# Substitutions in a minibinder against a cupin type-2 domain-containing protein

The target is a cupin type-2 domain-containing protein.

Target sequence: MEMHQFCYDRDIRIVLCNLKDSLFPFHKHTHIPDLVYCSKGAIQVELPDLQQKYIVNQGDFFQIPPNVRHRFANKDIEVESRYIILQIGEFSIEFFKNIEEIEPLLANIEPKTRLSSDIFIKDYNADIQYIIEDFKNNRKKEISTEEQADIIQALEVFLQNGYKSKFPEKSYFFA

Starting minibinder sequence: MKIEDAGKVLKKRSGMTVTLADQANEEYIEKVVLMVRSLLKYFGLTDEQIDEVIEQTREKVKEVGLDEVLKILFN

The predicted pose of the binder on its target:
């Protein structure tokens, strides 16, 4: 797993991960959602407390509600996948070590395919547009040109599908 | 760079809170190192400075445990 992070004004965070056969531990973010875009390959979002698994294919996006434990897995460990996360607000991360407690909650769950979900941006559209322009006009040496282009695409998808004015609680619901 | 100075940078510029819900153990060290490395690289530290911080992080985990190291770096 490779990880790259970009921070703007302490309350806007962009994370790019390249994933093959490793797992990031189960974790949650108490106050903010994760807005997830799959730019390469396909990933599985695992939500043990909801007893759900979702496949996020290349070009698709997904929103994970605040305070919901989750883990990202690669759909096919033989194919490197890439996903981008946009996080807005007061960030925290709480890790969980409890494979014996958590993983049984996911036993016998068939993954669902989601084409897209509602994305809700906490009235940060102008800030996200500024970040898009920054990535378009300034090379980020930490990442490849392909990775930089994928971040731009993810942010544009989030803007196209996001709300402009507020962060409604009902938008965290998965159907 | 000293681990305490890296912690000041991370606290000031990242604003992250990082906790372990379960009993801390060494298998999470590599995930914490991944986060620290990626943030410090973005904040402009050189690879040499980051490597020094990571080495000190690993040694400090052996001395005082991962929970105390998270207080130095993030909390």
């Amino acid at each position: 797993m490779e990880m790259h992070q970009f921070c703007y004004d302490r309350d806007i965070r962009i994370v790019l991960c390249n994933l093959k056969d490793s797992l990031f531990p189960f974790h949650k973010h108490t106050h903010i959602p994760d807005l997830v875009y799959c730019s390469k390959g396909a990933i599985q979002v695992e939500l043990p407390d909801l007893q759900q698994k979702y496949i996020v294919n290349q070009g698709d996006f997904f929103q994970i509600p605040p305070n919901v434990r989750h883990r990202f897995a690669n759909k096919d460990i033989e194919v490197e996948s890439r996903y981008i996360i946009l996080q807005i607000g007061e960030f925290s991360i709480e890790f969980f070590k409890n494979i014996e407690e958590i993983e049984p909650l996911l036993a016998n769950i068939e993954p669902k395919t989601r084409l897209s979900s509602d994305i809700f941006i906490k009235d940060y559209n102008a800030d996200i547009q500024y970040i898009i322009e920054d990535f378009k006009n300034n090379r980020k040496k930490e990442i490849s040109t392909e990775e930089q282009a994928d971040i731009i695409q993810a942010l544009e998808v989030f803007l196209q599908n996001g709300y402009k004015s507020k962060f409604p609680e009902k938008s965290y619901f998965f159907a | 760079m000293k681990i305490e100075d890296a912690g000041k940078v991370l606290k000031k510029r990242s604003g992250m809170t990082v906790t372990l819900a379960d009993q801390a153990n060494e298998e999470y060290i590599e995930k914490v190192v991944l986060m620290v490395r990626s943030l410090l690289k973005y904040f402009g530290l050189t690879d040499e400075q980051i490597d020094e911080v990571i080495e000190q992080t690993r040694e400090k985990v052996k001395e005082v445990g991962l929970d105390e190291v998270l207080k130095i770096l993030f909390n």

All structures and binding effects described here are computed predictions, not experimental measurements.

## L20N

Replacing Leu20 in the binder's first strand with asparagine leaves predicted binding about the same as that of the starting design. Neither sequence is placed reliably on the target, so contacts cannot show what the polar side chain changes. Leu20 is retained.

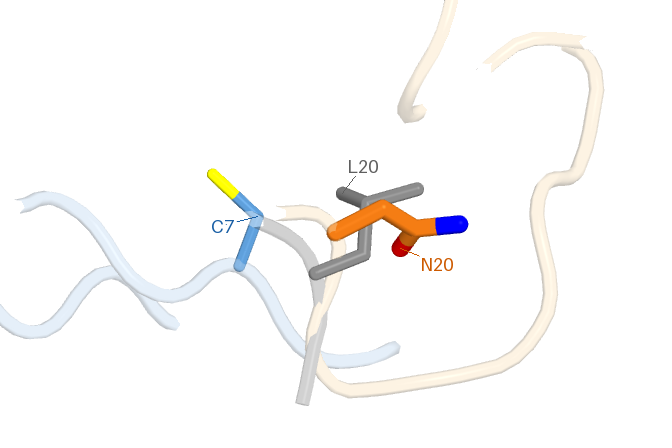
L20N near target Cys7, with the earlier binder overlaid on the new pose, the old side chain in gray, the new one in orange and the target residue in blue. These views use one predicted model apiece and draw its polar contacts as dashes; a bond that most other predictions lack is treated as absent in the text.

## N25G+Y42Q

The N25G+Y42Q design ranks level with the start. It removes a side chain from a binder loop and exchanges an aromatic ring in helix 2 for an amide. The binding mode remains unresolved, and neither substitution is carried forward.

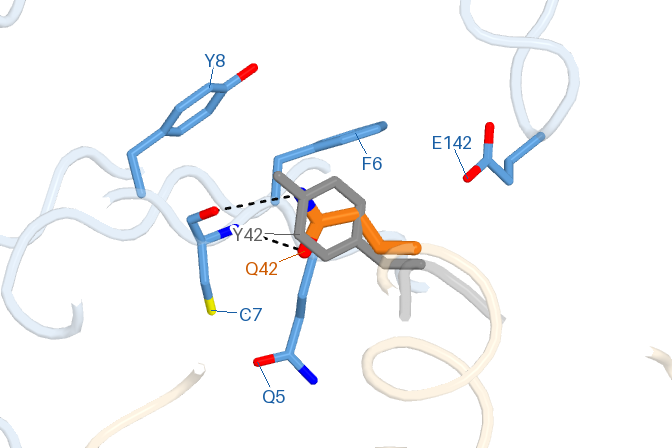
Y42Q with target Gln5, Phe6, Cys7, Tyr8 and Glu142.

## L39A

L39A, in the binder's helix 2, gives a poorer predicted binder than the start. Alanine has much less hydrophobic surface than leucine, which could affect either the fold or the interface, but there is no dependable model of the complex to distinguish the two. Leu39 stays.

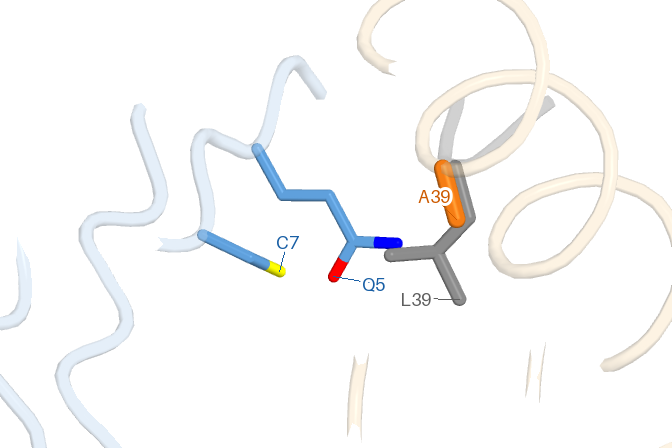
L39A beside target Gln5 and Cys7.

## K31I

K31I, also in helix 2, is predicted to boost binding greatly. The binder now takes a well-defined position, with its Ile31 resting against target Phe24, Pro25 and Phe95. These residues form a nonpolar patch, which probably suits a branched hydrocarbon far better than a lysine whose charge is costly to bury. This becomes the best design so far.

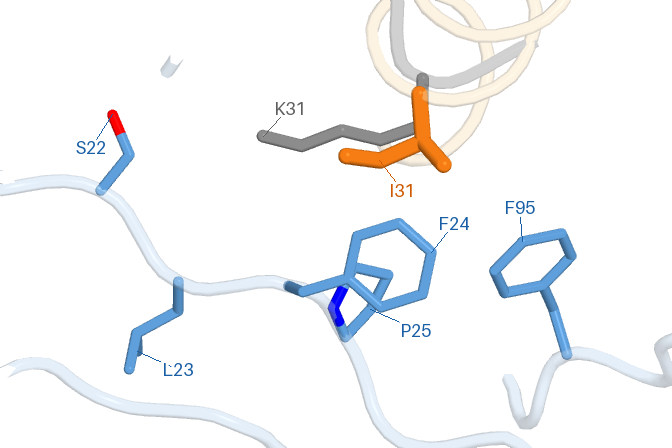
K31I with target Ser22, Leu23, Phe24, Pro25 and Phe95.

## D22Y+L34F

Added to the K31I design, D22Y+L34F is strongly disfavored by the calculation. Beforehand, the binder's loop residue Asp22 lies against target Lys97, and its helix 2 residue Leu34 meets target Met1, Glu2 and Met3. With both aromatics present, the binder no longer docks reliably. Loss of a negative charge near Lys97 and crowding at the target's N-terminus are both plausible causes, but they cannot be separated. Both substitutions are dropped.

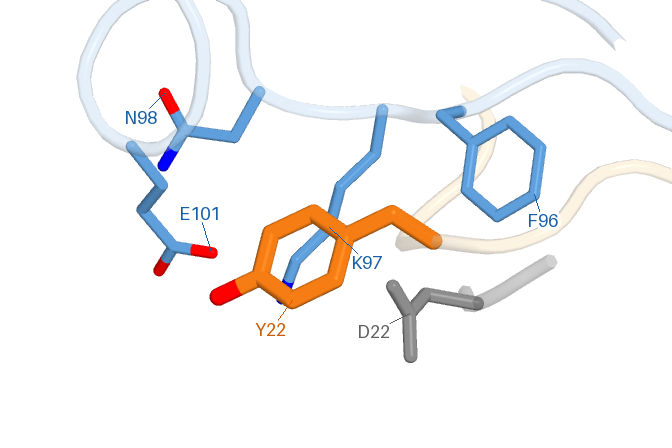
D22Y, overlaid on the earlier design's pose, with target Phe96, Lys97, Asn98 and Glu101.

## T19I

Predicted binding is essentially unchanged by T19I. Either residue at this binder strand position forms main-chain hydrogen bonds with the backbone of target Ile93 and Phe95, which may explain the tolerance. Isoleucine adds contact with target Glu94, while binder Met35 and Phe43 lose touch with target Met3 and Cys7, respectively. Thr19 is kept.

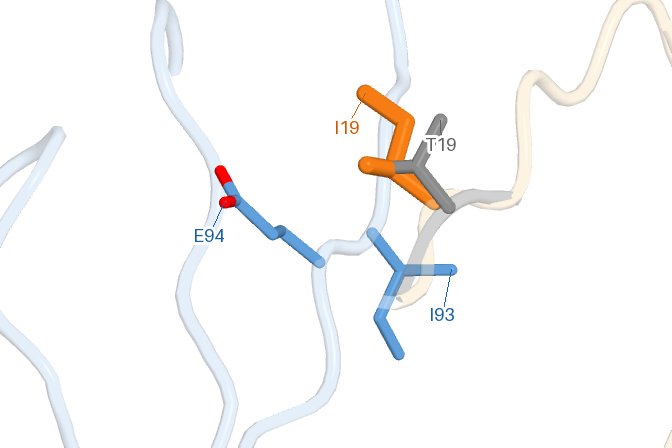
T19I alongside target Ile93 and Glu94.

## R13L

The R13L design ranks about equal to the best design so far. Binder Arg13, in helix 1, has no persistent contact with the target, and leucine only grazes target Arg10. The position seems too peripheral to matter much, and the arginine remains.

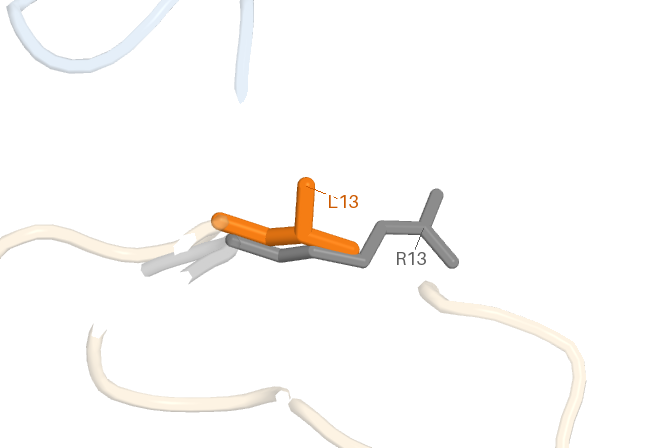
R13L in the binder, with no target residue near enough to be drawn.

## G15F+Q23G

Together, the loop substitutions G15F+Q23G yield a better predicted binder. Binder Gly15 only brushes target Phe91, whereas Phe15 lies against target Arg10, whose flat, charged group is a good partner for an aromatic ring. Binder Gln23 has no lasting target contact, and Gly23 makes a faint one with Lys97. The ring is a plausible source of the gain, although glycine could also help by easing its loop. Both substitutions join K31I in the best design so far.

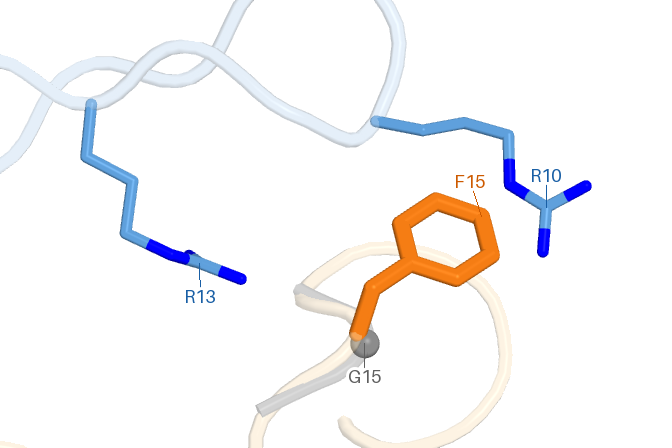
G15F with target Arg10 and Arg13.

## F15D+T17V

F15D+T17V reduces predicted binding. Binder Asp15 gives up the ring's contact with target Arg10 and makes a backbone hydrogen bond to target Arg13. In the binder strand, Val17 preserves main-chain pairing with target Ile93 but lacks the threonine's contact with target Ser92. Binder Met16 and Met35 also part from target Arg13 and Met3, respectively. Looser packing may account for the decline, though neither substitution can be singled out. Neither is kept.

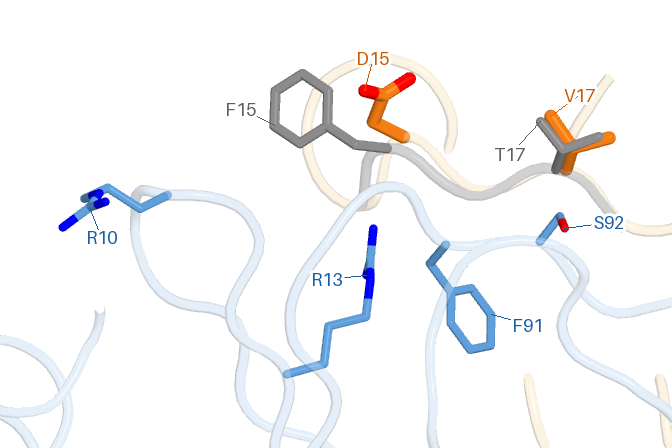
F15D+T17V with target Arg10, Arg13, Phe91 and Ser92.

## Y28D

Y28D, in helix 2, makes little difference to predicted binding. Binder Tyr28 contacts target Pro25, Phe95, Phe96 and Lys97, and hydrogen-bonds to the backbone of Phe96 and Lys97. Aspartate instead forms a salt bridge and a backbone hydrogen bond with Lys97. The charge pair may roughly compensate for the lost packing, and the substitution is not adopted.

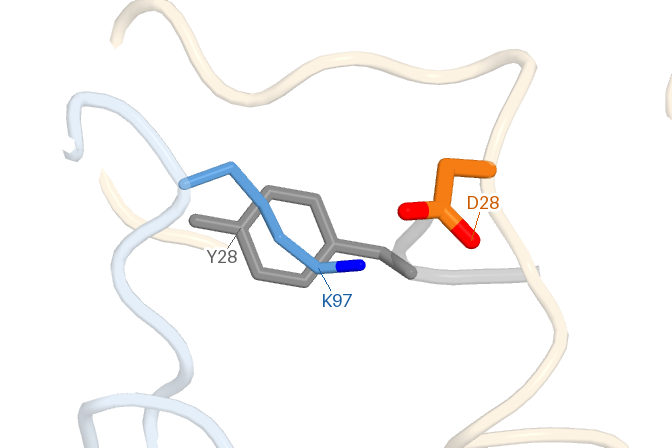
Y28D beside target Lys97, with the earlier binder overlaid on the new pose.

## F15Y

The calculation neither favors nor disfavors F15Y. Both rings at this binder loop position rest on target Arg10, suggesting that the added hydroxyl contributes little. The best design so far retains Phe15.

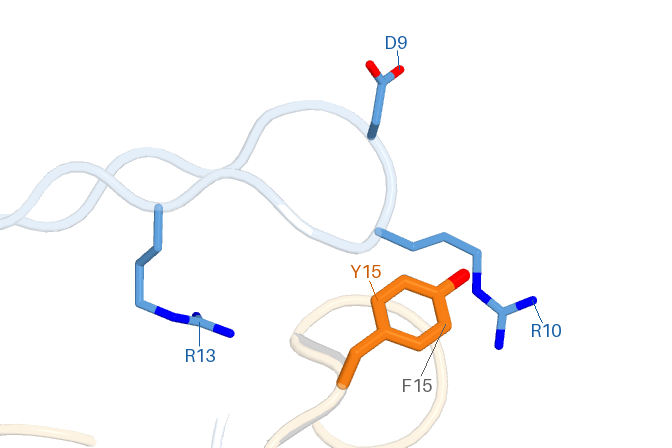
F15Y with target Asp9, Arg10 and Arg13.

## V18F+D22W

The V18F+D22W design ranks far worse than the best design so far. Binder Val18 reaches from the strand to target Ile93 and Phe95, but the larger Phe18 touches only Ile93. Binder Trp22 contacts target Phe95 instead of the aspartate's partner Lys97, and binder Met35 loses its own contact with Phe95. The added bulk may disturb the fit around that ring. Both designs with an aromatic at binder position 22 fare badly, but each carries another substitution, so the cause remains open. The pair is discarded.

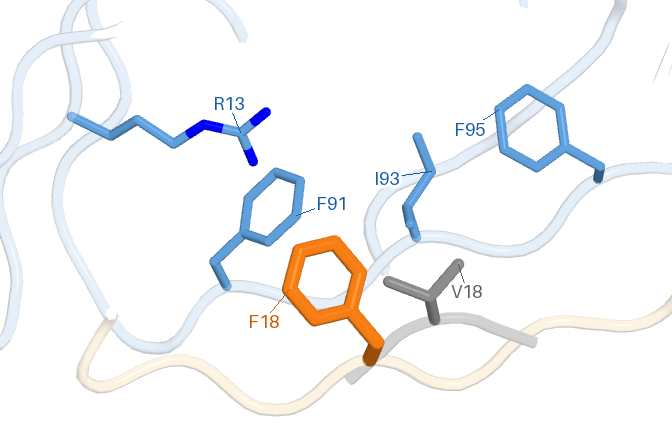
V18F with target Arg13, Phe91, Ile93 and Phe95.

## F15G+I31F

F15G+I31F is predicted to diminish binding. Restoring glycine to the binder loop trades the contact with target Arg10 for a marginal one with target Phe91. Binder Phe31 keeps the isoleucine's partners, target Phe24, Pro25 and Phe95, and also reaches Met3. The result fits a useful role for a ring at position 15, although phenylalanine could also be too bulky at position 31. Phe15 and Ile31 are retained.

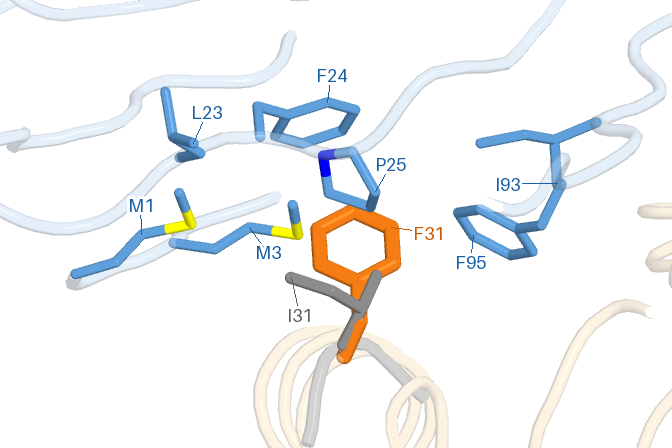
I31F among target residues including Met3, Phe24, Pro25 and Phe95.

## Y28I

Predicted binding is improved by Y28I. Binder Ile28 keeps contact with target Pro25, Phe95 and Lys97, while giving up the tyrosine's hydrogen bonds and its contact with target Phe96. Further along helix 2, binder Met35 gains a backbone hydrogen bond to target Gln5. A compact hydrophobic side chain may seat the helix better than tyrosine while preserving packing that aspartate lacks. Y28I is carried into the best design so far.

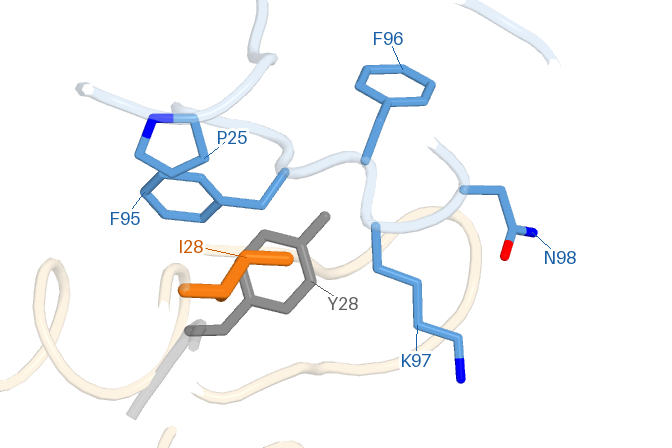
Y28I with target Pro25, Phe95, Phe96, Lys97 and Asn98.

## L39V

With L39V added, the design ranks about the same. Valine, like leucine, sits against target Gln5. Binder Ser38 gains contact with Gln5, while backbone hydrogen bonds from binder Thr17 to target Phe91 and from binder Met35 to Gln5 disappear. These shifts may offset each other, and Leu39 is kept.

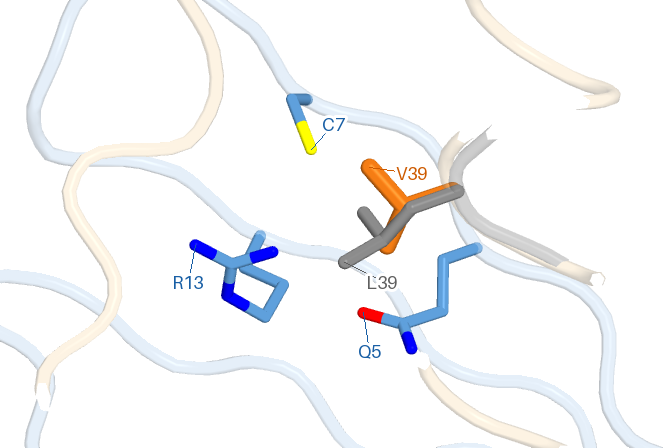
L39V with target Gln5, Cys7 and Arg13.

## G15F+Q23G+Y28I+K31I

The best design overall carries G15F+Q23G+Y28I+K31I. It is a far better predicted binder than the start, and its interface is modelled with confidence.

Final sequence: MKIEDAGKVLKKRSFMTVTLADGANEEIIEIVVLMVRSLLKYFGLTDEQIDEVIEQTREKVKEVGLDEVLKILFN

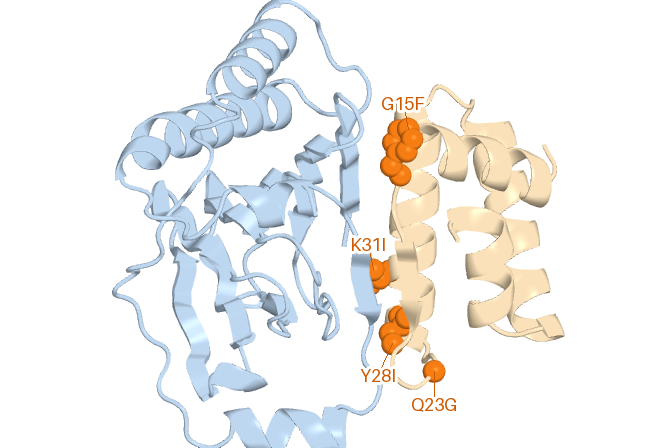
The whole final complex, with the target in pale blue, the binder in pale orange and the side chains that differ from the start as orange spheres.

## What the predictions favor against this target

The predictions favor compact hydrophobic side chains facing the patch formed by target Phe24, Pro25 and Phe95. Isoleucine at binder positions 31 and 28 has the clearest support, because each improves predicted binding as a single substitution, with the larger gain at 31. Binder Val18, Leu20 and Met35 complete the packing around Phe95.

The modelled interface also pairs strands, with the backbone of binder Thr17, Thr19 and Ala21 hydrogen-bonded along target Phe91, Ile93 and Phe95. Position 19 accepts threonine or isoleucine. On helix 2, binder Leu34, Met35, Ser38, Leu39 and Tyr42 cover the target's N-terminal segment, and position 39 accepts leucine or valine. The neutral substitutions at binder positions 20, 25 and 42 come from designs without a reliable binding mode, so they do not show that these residues are dispensable.

Near the target's basic residues, the higher-ranking designs place phenylalanine or tyrosine at binder position 15 against target Arg10, and keep binder Asp22 beside target Lys97. The advantage of both features is inferred from paired substitutions and is therefore less certain.

The calculation disfavors lysine at binder position 31 and, in the starting background, alanine at 39. It also disfavors the pairs that remove the ring at 15 and, more strongly, those that combine an aromatic at 22 with phenylalanine at 18 or 34.